A leucine on an exposed helix is the landmark of this site on a TusA family sulfurtransferase from an Elusimicrobiota bacterium. The structures and binding effects here may be plausible, but all are computed, not measured.

Target: MPEREKLDLGGVPCPANSARALLKLEMLDDGDELEVLLDDGEPAKNVPAAMSEAGHELVSSSRKGPGWVMVFRKSS

Starting 80-residue minibinder: GDSDEEEMMRAIVPLVKKVVQIIKRELKEKDRDPKELKRDARRKIKKLIENNEELPDEEVKEELYEVFMELIDEVFDENN

A model of the two together, with the target as the first chain:
């Protein structure tokens, strides 16, 4: 069954936020999901771009206060 | 600029995939001491970063090194 882990990247600047998110998701099994809390602005643009470049799926994206909650699924 | 950010992301993605491959390979070594596996993973990942010609500067490499070491600590220290 797919599992969903959580990662809070609030206050984490680029490129560390993209690296942390990718590392966490890449360590999961195919089909597992990672819920990421992101600041608005560059993190909300760069983290999903890095995930897409790596071949992973954006499952959902929603505002949470000043930032975002994004869910990614490991697809490669 | 924006293109510089995209180029850095393109370099970071394959680097992260290689780091994960190293860590997963070490984790399959169930017969070995976790402290030795941790040391081997650190050594291999440090070399991978040092030899990377696509990352733009030393500050980015140092920042990524710290991120990768944190993952190693998390992954291998859970078995203590």
């Amino acid at each position: 069954m797919p599992e969903r882990e959580k990662l809070d990247l609030g206050g984490v600047p680029c490129p560390a936020n993209s690296a942390r998110a990718l590392l966490k998701l890449e360590m999961l099994d195919d089909g597992d999901e990672l819920e990421v809390l992101l600041d608005d602005g560059e993190p909300a643009k760069n983290v999903p771009a890095a995930m897409s470049e790596a071949g992973h799926e954006l499952v959902s994206s929603s505002r949470k206060g000043p930032g975002w909650v994004m869910v990614f699924r490991k697809s490669s | 600029g924006d293109s510089d950010e995209e180029e850095m992301m393109r370099a970071i993605v394959p680097l992260v995939k290689k780091v994960v491959q190293i860590i997963k390979r070490e984790l399959k070594e169930k017969d070995r001491d976790p402290k030795e596996l941790k040391r081997d993973a650190r050594r291999k990942i440090k070399k991978l970063i040092e030899n990377n010609e696509e990352l733009p500067d030393e500050e980015v490499k140092e920042e990524l090194y710290e991120v990768f070491m944190e993952l190693i600590d998390e992954v291998f220290d859970e078995n203590n």

That leucine, target Leu23, meets binder Val16 from helix 1 and Phe68 and Leu71 from helix 3. Around it, binder Lys17, Glu70 and Glu74 form salt bridges with target Glu26, Arg20 and Lys24, respectively. All mutations are in the binder, and each mutant is built on the current lead, initially this design.

Val20Tyr/Glu63Gln probably impairs binding. The tyrosine still rests on target Glu26 and Met27, but binder Ile23 and Lys24 lose their hold there, perhaps displaced by the ring. The glutamine only grazes target Ala16 and its neighbours.

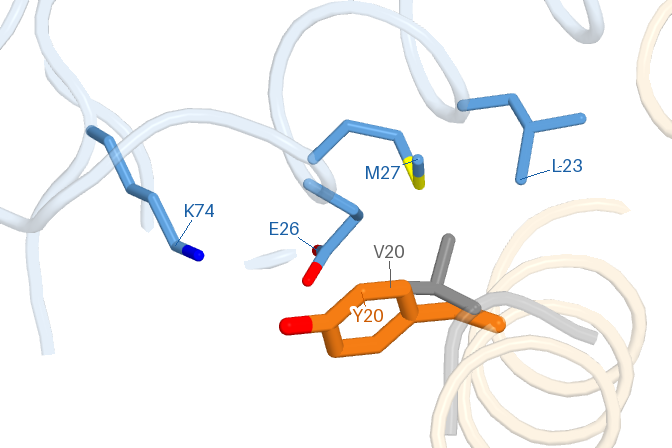
Val20Tyr, with the old side chain gray, the new one orange, and target Leu23, Glu26 and Met27 blue. Only one of the repeated predictions is pictured each time, with dashes for its possible hydrogen bonds; the description keeps to bonds found in a majority of the models.

Following Lys24Ala/Phe68Tyr, the predicted complex is much less stable. Alanine gives up the lysine's contact with target Met27 and its hydrogen bond to the Glu26 backbone. The tyrosine stays on target Leu23, where its hydroxyl may be costly to bury.

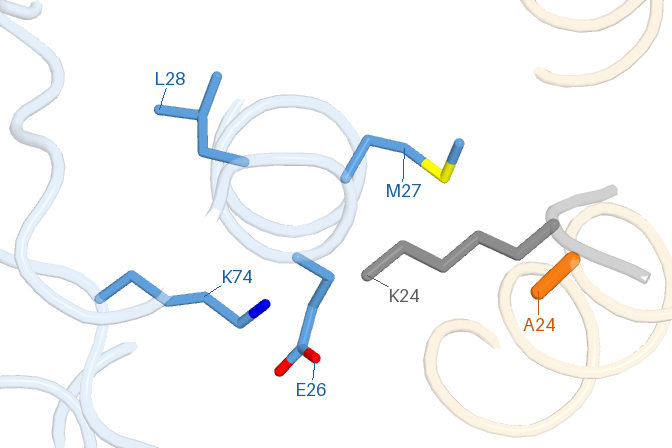
Lys24Ala beside target Glu26 and Met27.

Carrying Glu5Gln/Leu27Ile/Glu74Lys, the modelled complex appears about as stable as the current lead, which stays. Position 5 sheds a repulsion with target Glu42, while position 74 trades its salt bridge to target Lys24 for a repulsion, so the effects may cancel. Position 27 hardly reaches the target either way.

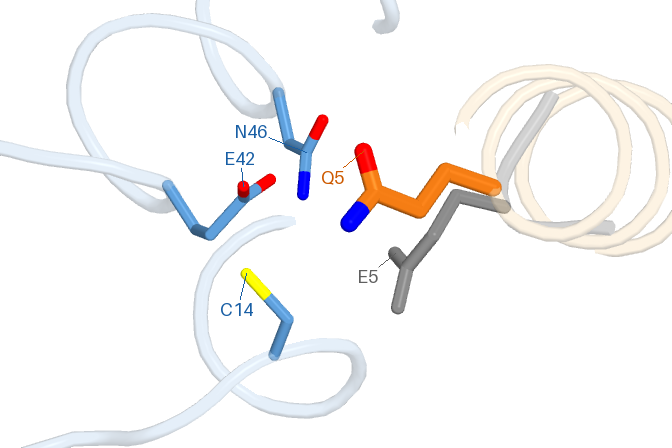
Glu5Gln near target Glu42 and Asn46.

Our model suggests that Val19Ala/Glu63Trp/Phe68Gln hinders recognition of the target. Tryptophan extends from target Ala16 onto Pro15 and Ala19, but target Leu23 loses a glancing valine and gets a polar amide in place of an aromatic ring, plausibly a poor cover for leucine.

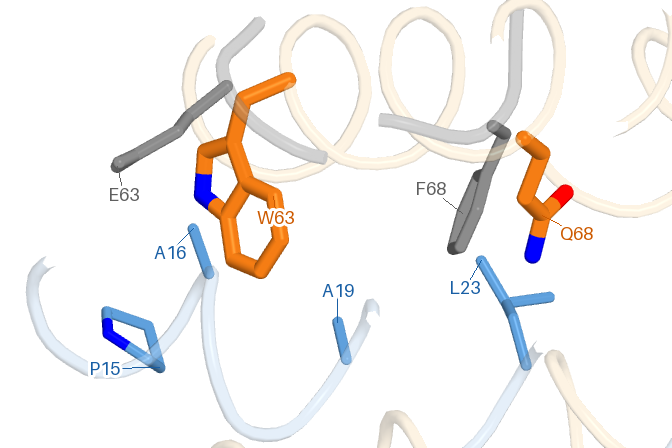
Glu63Trp/Phe68Gln with target Pro15, Ala16, Ala19 and Leu23.

Val13Ile/Lys24Met/Glu63Val probably makes little difference to predicted binding and is not kept. Isoleucine loses target Leu22, and the new valine stays on target Ala16. Methionine preserves packing against target Met27 without the lysine's hydrogen bond, so that bond looks dispensable in this combination.

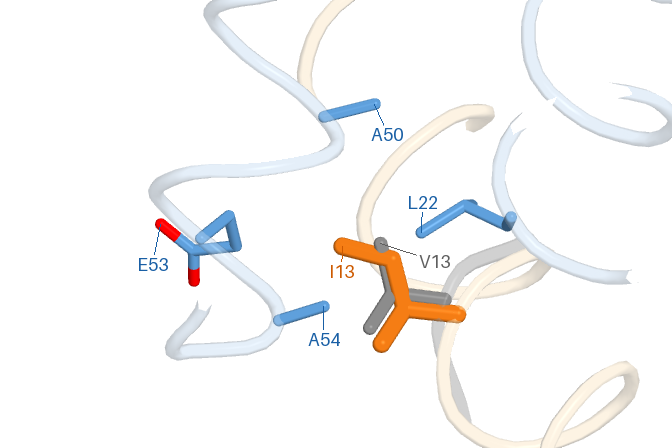
Val13Ile among target Leu22, Ala50, Glu53 and Ala54.

Following Glu63Trp/Val67Met/Phe68Tyr, the computed complex is less stable. Helix 3 gains contact, with tryptophan adding target Pro15 and methionine adding Ala19, so the contacts don't explain the drop. The tyrosine hydroxyl near target Leu23 is again a suspect.

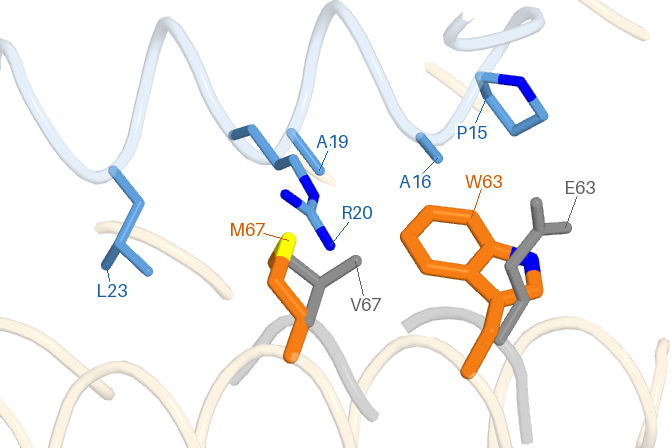
Glu63Trp/Val67Met facing target Pro15, Ala16, Ala19 and Arg20.

Carrying Lys24Leu/Val67Asp, the modelled complex appears less stable than the current lead. Leucine keeps target Met27 but loses the backbone hydrogen bond. Aspartate adds a salt bridge to target Arg20, which may not repay the cost of stripping water from a charge where valine sat.

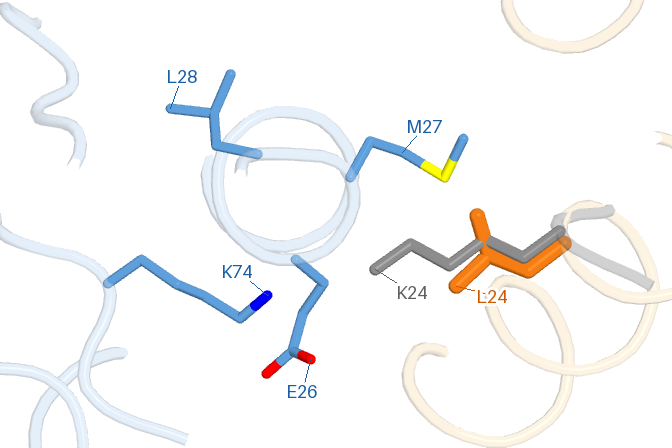
Lys24Leu next to target Glu26 and Met27.

Our model suggests that Arg10Lys/Lys17Arg/Leu71Phe enhances recognition, making this mutant the current lead. Arg17 retains the salt bridge to target Glu26 and the hydrogen bond to the Ala54 backbone, while position 10 still just brushes target Glu53. Phe71 spans target Leu23 and Met27, where leucine reached only Leu23. That broader hydrophobic cover is an attractive explanation, though no mutation is isolated.

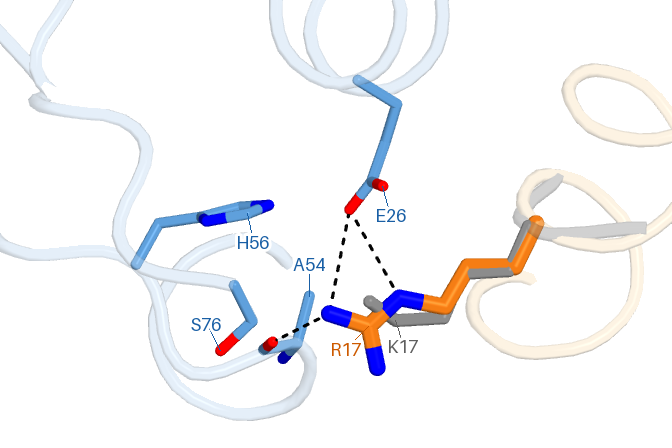
Lys17Arg with target Glu26, Ala54 and His56.

Val19Leu/Glu63Ala/Leu64Tyr is predicted to impair binding. Leucine stays on target Leu23 and tyrosine settles onto Pro15 and Ala19, but alanine lets go of Ala16. Binder Ile12 also loses target Pro15, and binder Lys24 its hydrogen bond, suggesting that the added bulk disturbs the fit.

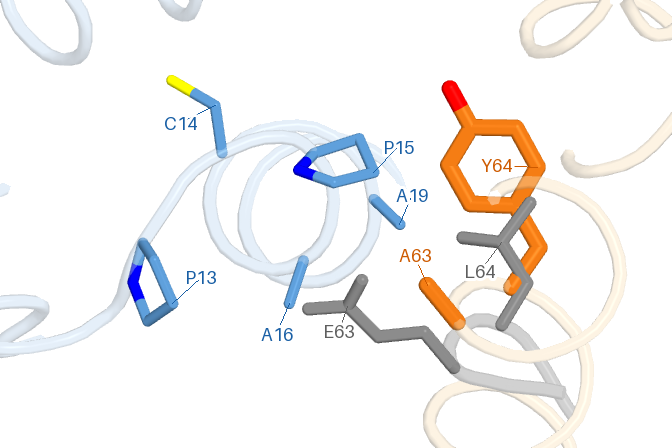
Glu63Ala/Leu64Tyr around target Pro15, Ala16 and Ala19.

Following Met8Glu/Val20Trp/Lys24Arg, the predicted complex is less stable. Glutamate puts a charge against nonpolar target Pro15, tryptophan loses the valine's contact with target Leu23, and arginine finds no lasting partner. As with tyrosine, a ring at position 20 coincides with binder Ile23 leaving target Met27.

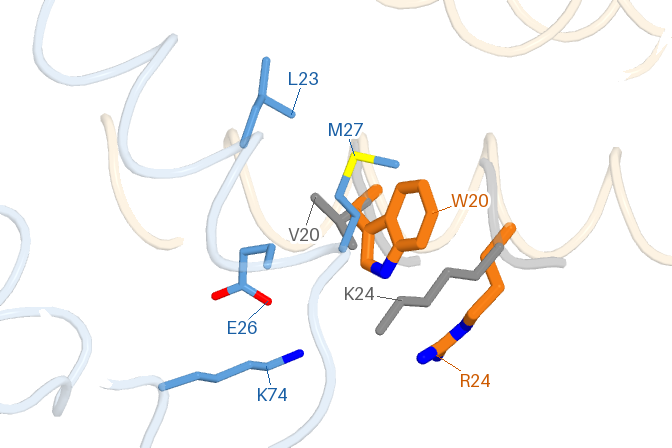
Val20Trp/Lys24Arg near target Leu23, Glu26 and Met27.

Carrying Glu5Gln/Leu64Asn/Phe71Leu, the modelled complex appears far less stable than the current lead. Glutamine gains a hydrogen bond to target Glu42, but position 71 no longer reaches target Met27. Position 64 only skims the target before and after, so asparagine, a poor helix former, may act by unsettling helix 3.

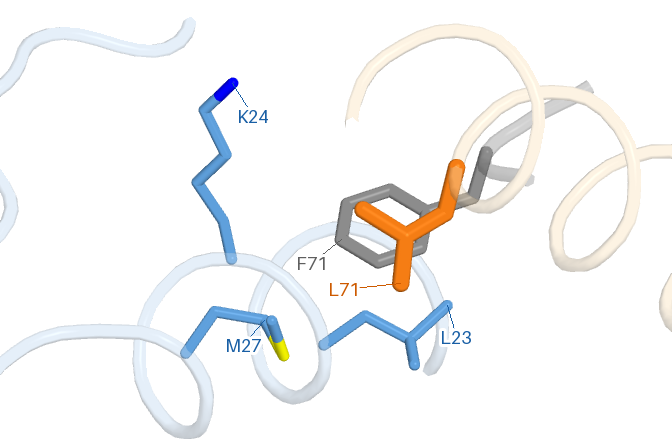
Phe71Leu beside target Leu23, Lys24 and Met27.

Our model suggests that Arg17His/Glu70Ile/Phe71Asn hinders recognition. Histidine offers target Glu26 a hydrogen bond in place of a salt bridge and misses Ala54. Isoleucine drops the bridge to target Arg20, and asparagine abandons target Met27. Any of these losses could contribute.

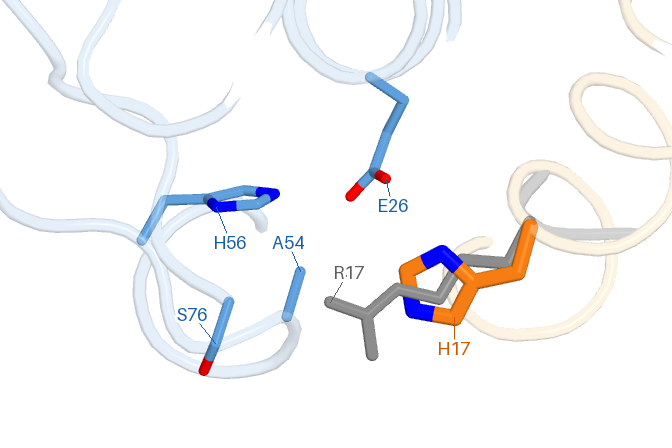
Arg17His near target Glu26 and Ala54.

Met9Arg/Val75Ala probably leaves predicted binding unchanged and is set aside. Arginine trades target Ser18 and Asn46 for Ala49 and Glu53 while keeping Ala50, apparently an even exchange between long, flexible side chains. Position 75 remains off the interface.

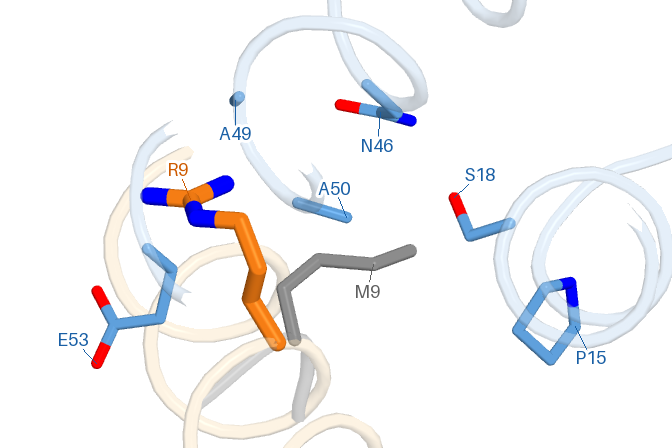
Met9Arg among target Asn46, Ala49, Ala50 and Glu53.

Following Arg17Glu/Phe71Leu, the computed complex is less stable. Glutamate faces target Glu26 with a like charge and loses Ala54, while leucine again falls short of target Met27. The earlier Phe71Leu mutant fares worse still, hinting that its companion mutations carry their own cost.

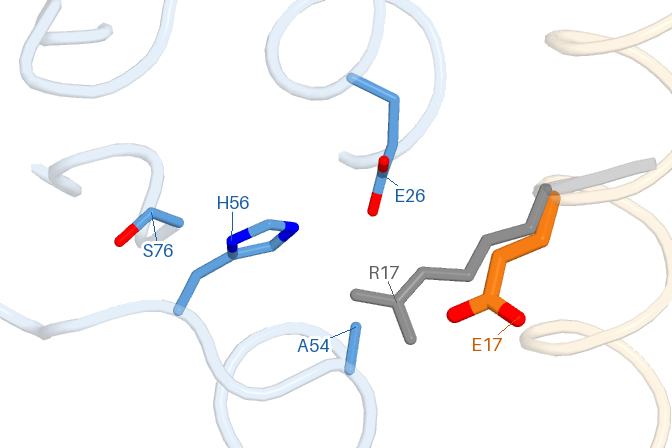
Arg17Glu facing target Glu26 and Ala54.

Carrying Val16Asp/Lys24Leu/Phe68Tyr, the modelled complex appears much less stable than the current lead, and the binder shifts position. Aspartate leaves target Leu22 and Leu23 to hydrogen-bond with Ser18, position 68 moves from target Leu23 to Pro15, and position 24 loses target Met27. A charge in the hydrophobic centre is a likely driver.

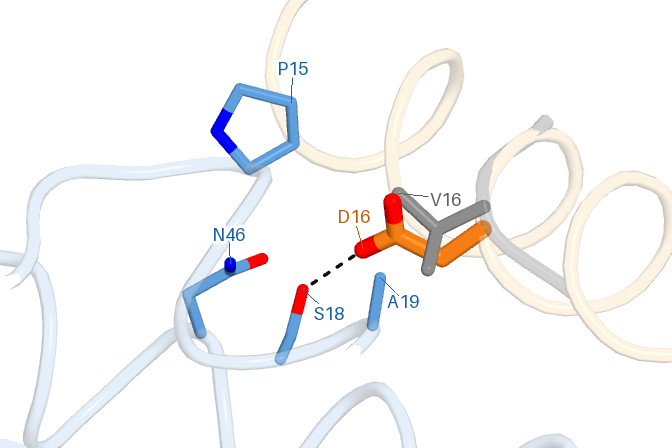
Val16Asp near target Ser18 and Ala19, with the old binder laid onto the new pose.

Our model suggests that Ile12Met/Glu63Val enhances recognition, and this becomes the current lead. Methionine lies against target Ser18 and Ala19 instead of Pro15, while valine covers both Pro15 and Ala16. Binder Val67 also gains target Ala19. Since Glu63Val appears earlier in a neutral mutant, the gain may depend on the methionine or on the pair sharing this largely nonpolar patch.

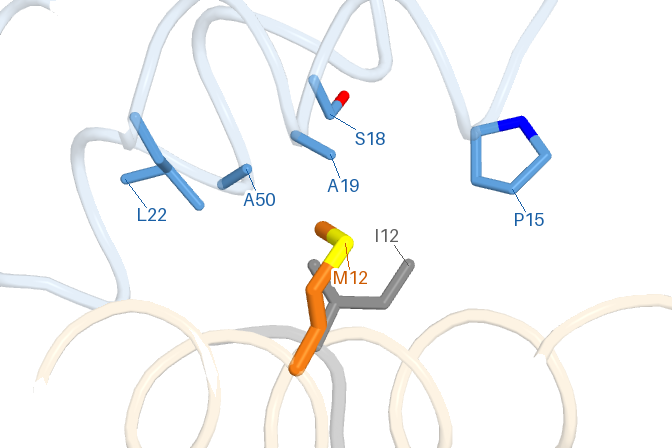
Ile12Met with target Pro15, Ser18 and Ala19.

Val13Tyr/Phe71Glu is expected to impair binding severely. Tyrosine loses target Glu53 and hydrogen-bonds to Glu26, which binder Arg17 stops packing against. Glutamate gives up target Met27 and bridges to target Lys24. Although binder Glu70 and Glu74 also regain their salt bridges, these seem unable to offset crowding at position 13 or a charge against target Leu23.

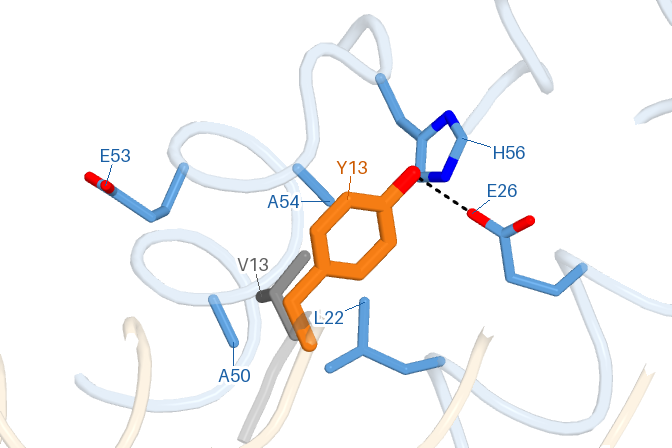
Val13Tyr among target Glu26, Glu53 and Ala54.

Following Met9Arg/Ala11Val/Leu55Met, the predicted complex is about equally stable, so the current lead stays. Arginine keeps target Ala49 and swaps Asn46 for Ala50, again suggesting a tolerant position. Neither position 11 nor loop position 55 makes lasting contact with the target.

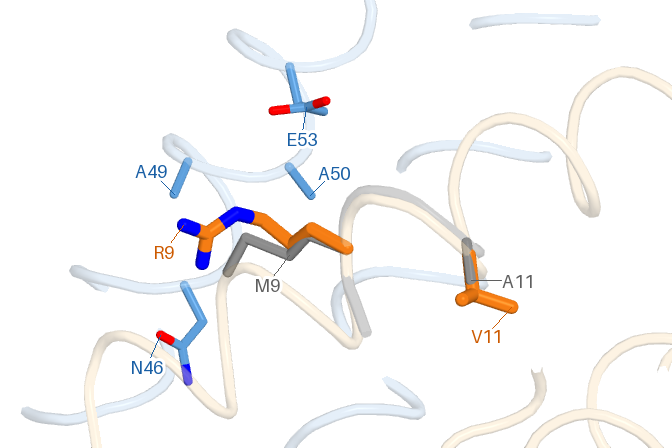
Met9Arg/Ala11Val with target Asn46, Ala49 and Ala50.

The best design overall carries Arg10Lys/Ile12Met/Lys17Arg/Glu63Val/Leu71Phe. It is predicted to bind far better than the start, with a confidently modelled interface.

Final sequence: GDSDEEEMMKAMVPLVRKVVQIIKRELKEKDRDPKELKRDARRKIKKLIENNEELPDEEVKEVLYEVFMEFIDEVFDENN

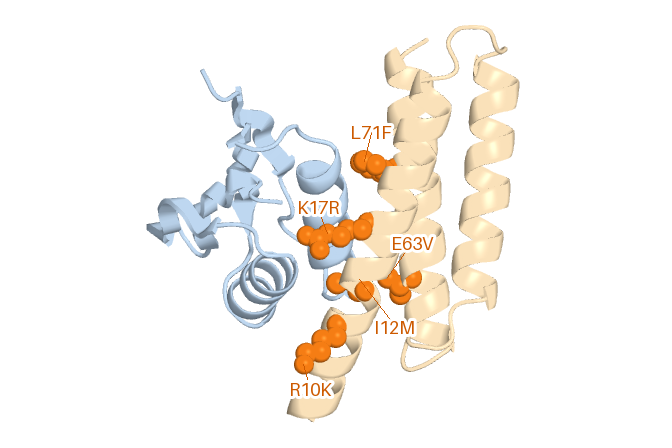
The final complex, with the target pale blue, the binder pale orange and side chains that differ from the start as orange spheres.

Because the mutations come in groups, the lessons for single positions are inferences. The predictions favor a hydrophobic cover over target Leu23 and Met27, built from compact valines at binder positions 16, 19 and 20 and phenylalanines at 68 and 71. Beside it, they favor a long positive side chain at 17 to reach target Glu26 and the Ala54 backbone, a small aliphatic residue at 13, and a residue at 24 that stays on target Met27, such as lysine or perhaps methionine. The target patch from Pro15 to Ala19 suits methionines at binder 8 and 12 and valines at 63 and 67.

They disfavor acids at binder 16, 17 or 71, polar groups at 68 or 71, and bulky rings at 13, 20 or 63. Positions 9 and 74 look more forgiving, but in these models extra salt bridges do not make up for a disturbed hydrophobic centre.